A lone leucine, set between two prolines and three closing glycines, is the most distinctive residue of this site. It belongs to the sulfur carrier subunit of molybdopterin synthase from Candidatus Acetothermia bacterium, and the binder is an antibody Fv. All structures here come from models, and binding effects are predicted from them rather than measured.

Target: MRIKVKFFSSFGNLVGTNEAEMELSDGATLAQVMEEVLQRYPQLRQFRKYMVLSVNNRVAEVGIRVREGDVIGIMPPLGGG

Starting design: VH: QVQLVQSGAEVKKPGSSVKVSCKASGGSINKYVISWVRQAPGQGLEWMGWIIPIFNLMNYAQKFQGRVIITADESSNTAYMELNSLKSEDTAVYYCAKAPLYDDKKPGVTHYSAFDIWGQGTMVTVSS VL: DIVLTQTPLSLPVSLGDQASISCRSSQSLVNSKGNNILHWYLQKPGQSPKLLIYKASNRFSGVPDRFSGSGSGTDFTLKISRVEAEDLGVYFCSQTFNVLNPTFGAGTKLELK

Numbering is sequential along each chain. Binder residues are labelled heavy or light, and the rest are the target's. Initially, heavy CDR-H2 lies against target residues 57 to 59, while CDR-H3 and the light chain hold the tail, L78 to G81.

The first trial pairs heavy I52W with heavy M58D. The isoleucine touches L78, and the methionine forms backbone hydrogen bonds with N57 and V59. Introducing the pair greatly decreases predicted affinity. No reliable pose emerges, so neither added bulk nor added charge can be singled out.

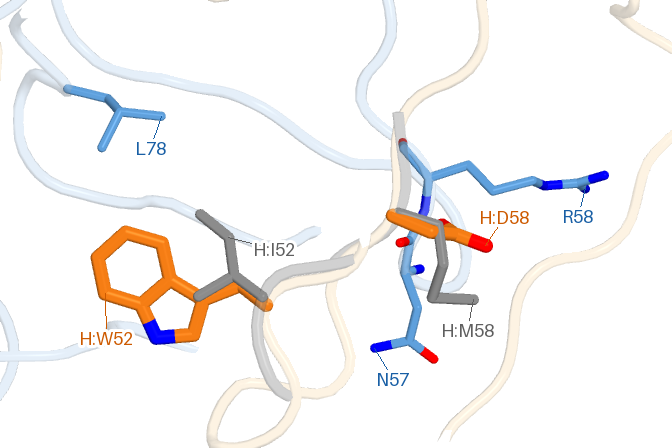
Heavy I52W and M58D overlaid on the earlier pose near N57, R58 and L78, with old side chains gray, new ones orange and target residues blue. Only one of the repeated predictions is pictured each time, with dashes for its possible hydrogen bonds; the description keeps to bonds found in a majority of the models.

Heavy G108L and V109R replace residues that only graze P76, P77 and their surroundings. They may render the binder more potent. The leucine reaches S10, F11 and F47, and the arginine rests on P77. Covering an aromatic patch plausibly helps, though the mutations are not separated. Both enter the working design.

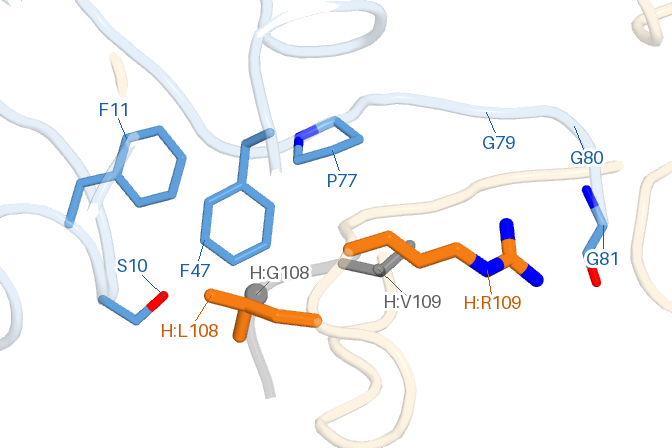
Heavy G108L and V109R with S10, F11, F47 and P77.

Heavy L57F enlarges a leucine lying against V59 and M75. The modelled interaction suffers badly. No dependable pose is found; perhaps the rigid ring fits this surface less easily than leucine does.

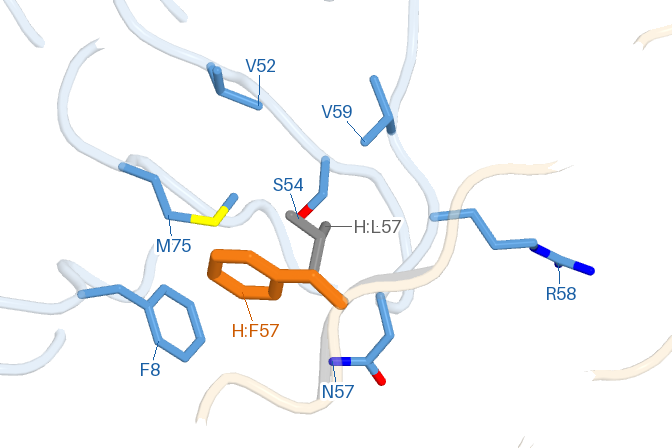
Heavy L57F overlaid on the earlier pose near F8, V59 and M75.

Heavy T110I changes a threonine that touches L78 and pairs its backbone with P77 and G79. Introducing it greatly increases predicted affinity. Isoleucine keeps those contacts and adds P76, while heavy D103 gains a hydrogen bond to S9. Exchanging a hydroxyl for hydrocarbon probably suits these nonpolar neighbours. The mutation is kept.

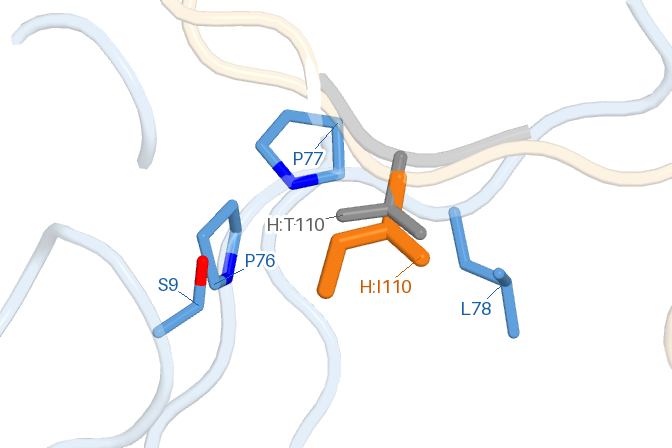
Heavy T110I with P76, P77 and L78.

Heavy Y112R and S113R alter residues that hydrogen-bond to the backbone of G79 and G80, respectively. They may render the binder far less potent than the working design. The first arginine merely touches G79, the second finds no lasting partner, and heavy L108 leaves S10 and F47. The glycine tail may offer too little to two long, charged side chains.

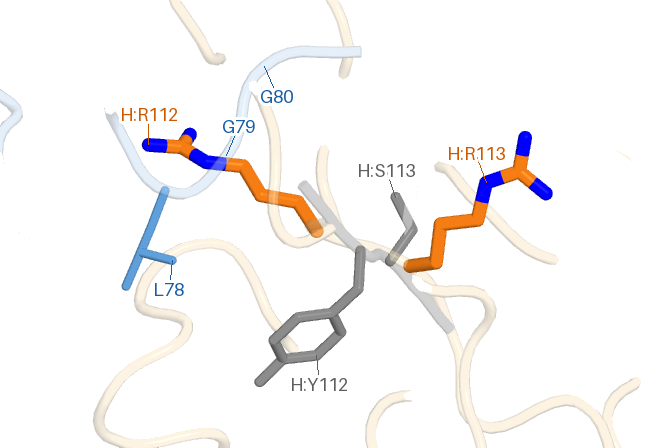
Heavy Y112R and S113R near L78, G79 and G80, with the old binder overlaid on the new pose.

Heavy L108Y and Y112N change the leucine on S10, F11 and F47 and the tyrosine bonded to G79. The computed interaction suffers heavily. The new tyrosine only brushes S9 and S10, and the asparagine touches G79 without the backbone bond. Both grips seem to loosen, and either mutation could be responsible.

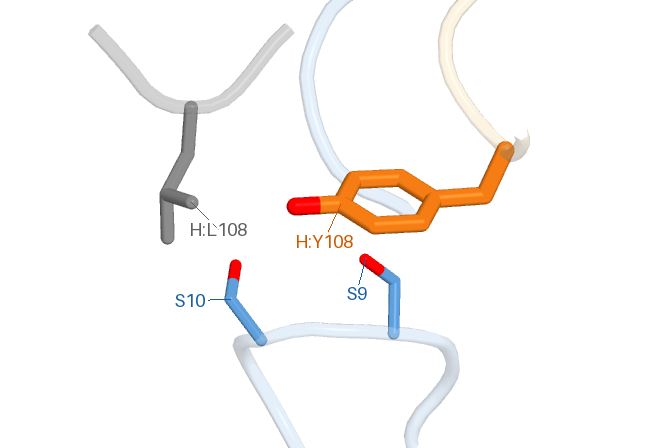
Heavy L108Y near S9 and S10, with the old binder overlaid on the new pose.

Heavy L108F replaces the same leucine, alongside heavy H111E, whose histidine touches G79 and G81. Introducing them leaves predicted affinity about unchanged. Phenylalanine adds L14, but glutamate keeps only G81, and heavy R109 leaves P77. Gains and losses may cancel, or all may be minor.

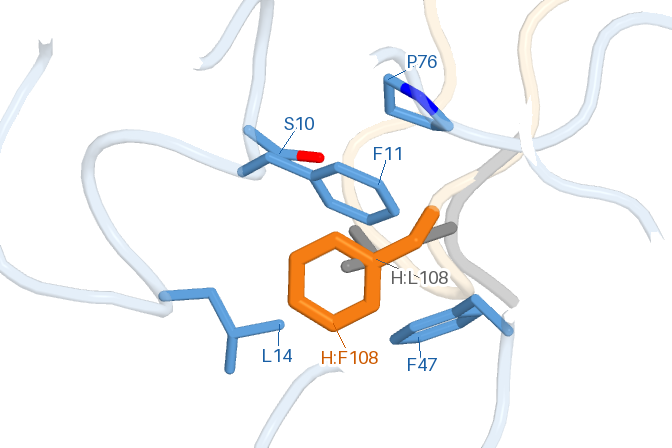
Heavy L108F with S10, F11, L14 and F47.

Heavy L108F now comes alone, again replacing the leucine on S10, F11 and F47. It may render the binder about as potent as the working design. The ring again reaches L14, so an extra contact need not bring a benefit. By comparison, heavy H111E appears roughly neutral too.

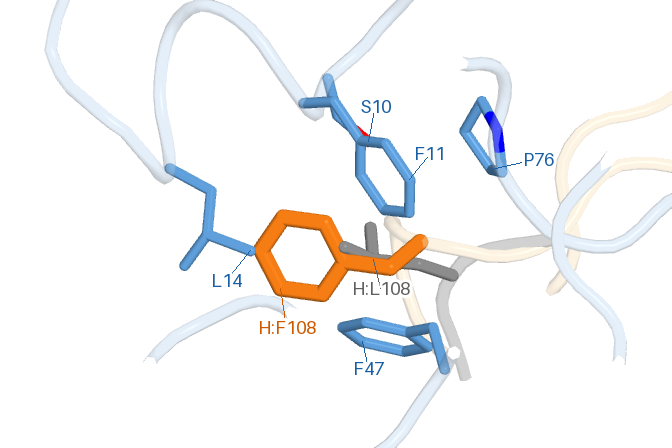
Heavy L108F alone with S10, F11, L14 and F47.

Next, heavy L108F is joined by heavy P107K, at a proline with no steady target contact. The predicted interaction benefits. The lysine finds no partner either, but heavy F55 and I110 gain M75 and heavy K105 gains S10, while heavy R109 loses P77. Since phenylalanine alone changes little, P107K seems to make the difference, perhaps by freeing the loop to settle. Both are carried forward.

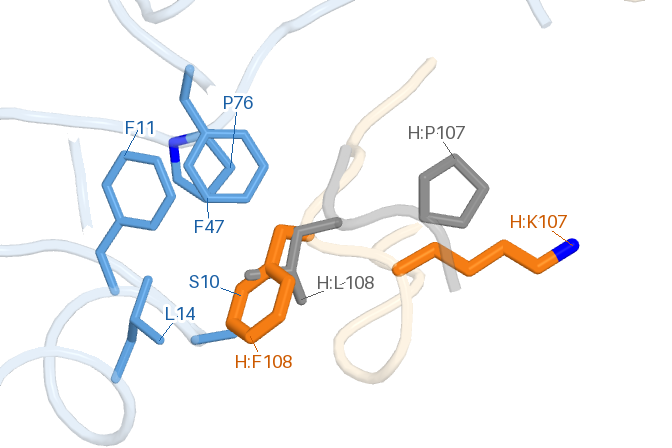
Heavy P107K and L108F with S10, F11, L14 and F47.

Heavy I110P and Y112S replace two residues that touch L78 and bond to the tail's backbone; the isoleucine also covers M75 and P76. Introducing them sharply decreases predicted affinity. Neither new residue holds the target. Proline has no amide hydrogen to donate and serine lacks tyrosine's ring, so both may contribute.

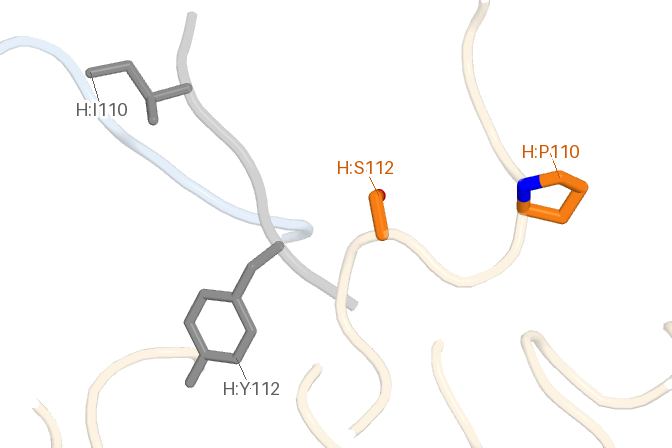
Heavy I110P and Y112S, with the old binder overlaid on the new pose and no target residue close enough to draw.

Heavy D103S shortens the aspartate that hydrogen-bonds to S9. It may render the binder less potent. Serine scarcely reaches S9, and heavy F55 and I110 lose M75, despite new hydrogen bonds along the tail. The carboxylate probably helps position the loop.

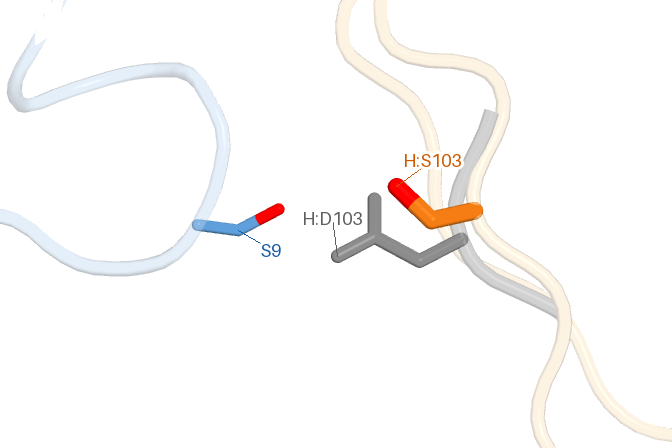
Heavy D103S with S9.

Heavy L57F returns, at the leucine on V59 and M75, with heavy L101I, whose leucine grazes L78. The modelled interaction suffers. This time the ring settles among F8, V52, S54, G73 and M75, without V59, and the isoleucine makes no stable contact. Both trials suggest that leucine fits position 57 better, though heavy L101I may share the cost here.

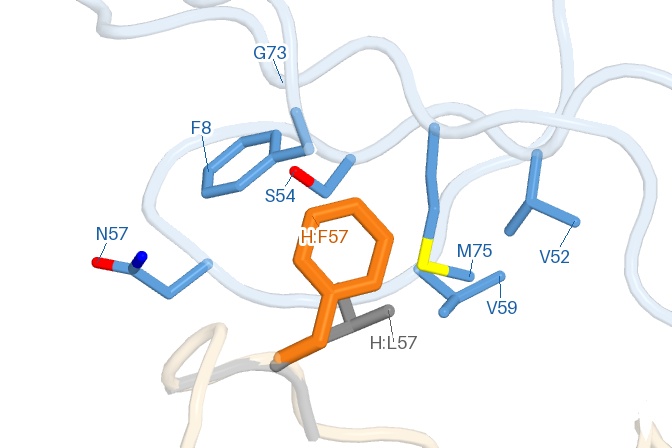
Heavy L57F with F8, V52, S54, G73 and M75.

Heavy D103H and Y112R change the partner of S9 and the tyrosine on L78 and G79. Introducing them greatly decreases predicted affinity. Histidine hardly meets S9, arginine keeps the G79 bond but loses L78, and heavy H111 and S113 release G80. The cost probably reflects losses at both S9 and the tail.

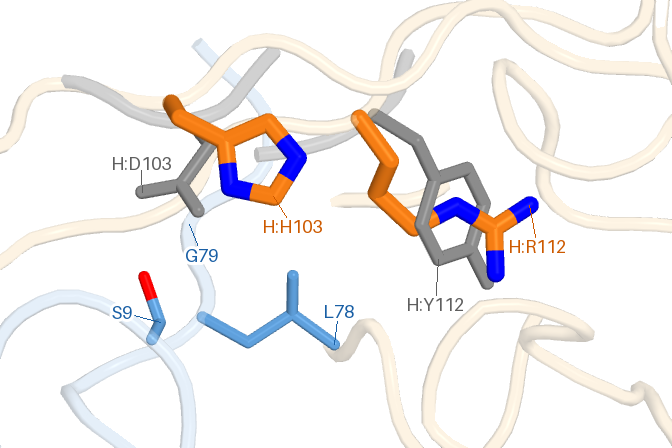
Heavy D103H and Y112R with S9, L78 and G79.

Heavy N56T and L57D alter a residue with a backbone hydrogen bond to N57 and the leucine on V59 and M75. They may render the binder far less potent. The model finds no trustworthy pose. A charge against those nonpolar residues is a plausible cause, but the threonine is not tested alone.

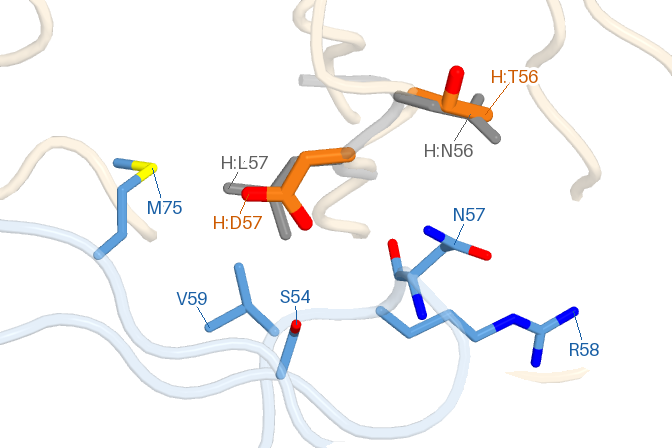
Heavy N56T and L57D overlaid on the earlier pose near N57, V59 and M75.

Heavy F108I and I110M replace the ring on S10, F11, L14 and F47 and the isoleucine on M75, P76 and L78. The computed interaction suffers severely. The new isoleucine trades S10 and L14 for P76, which the methionine gives up, and heavy Y112 and S113 lose tail contacts. Both replacements are hydrophobic, so shape evidently matters too.

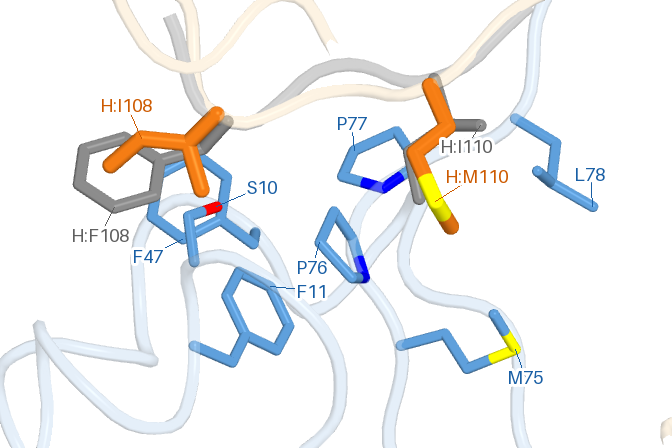
Heavy F108I and I110M with F11, F47, M75, P76 and L78.

Heavy F55E and light V99E change a phenylalanine on F8, S9 and M75 and a valine on L78 and G79. Introducing them decreases predicted affinity. Both glutamates keep those neighbours, and the heavy one bonds to the S9 backbone, but heavy Y112 and S113 lose their tail bonds. Charges beside nonpolar groups probably cost more than the new bonds repay.

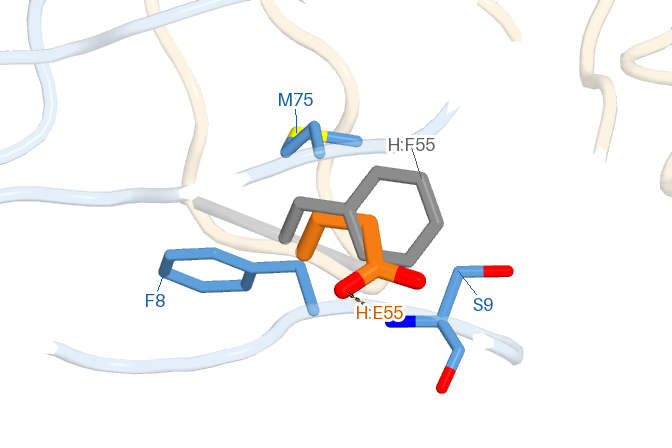
Heavy F55E with F8, S9 and M75.

The best design overall carries heavy P107K, G108F, V109R and T110I. It has a confidently modelled interface and is predicted to bind far better than the start.

Final design: VH: QVQLVQSGAEVKKPGSSVKVSCKASGGSINKYVISWVRQAPGQGLEWMGWIIPIFNLMNYAQKFQGRVIITADESSNTAYMELNSLKSEDTAVYYCAKAPLYDDKKKFRIHYSAFDIWGQGTMVTVSS VL: DIVLTQTPLSLPVSLGDQASISCRSSQSLVNSKGNNILHWYLQKPGQSPKLLIYKASNRFSGVPDRFSGSGSGTDFTLKISRVEAEDLGVYFCSQTFNVLNPTFGAGTKLELK

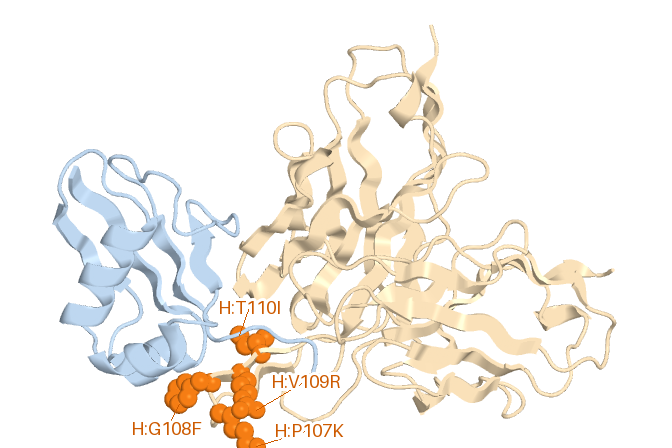
The final complex, with the target pale blue, the binder pale orange and side chains that differ from the start as orange spheres.

The predictions favor a binder that pairs with the backbone of the target's tail and covers the nonpolar surfaces around it. Heavy position 110 does best with isoleucine, against M75, P76 and L78, and heavy 108 with leucine or phenylalanine, against F11 and F47. Heavy 103 prefers aspartate for S9, and lysine in place of proline at heavy 107 appears to help indirectly.

The models also favor retaining leucine at heavy 57, tyrosine at heavy 112 and the CDR-H2 backbone bonds to N57 and V59. Every variant lacking that tyrosine fares far worse, though always with a second mutation. The predictions argue against charges beside V59, M75 or L78, a ring at heavy 57 and proline where the backbone must bond to the tail.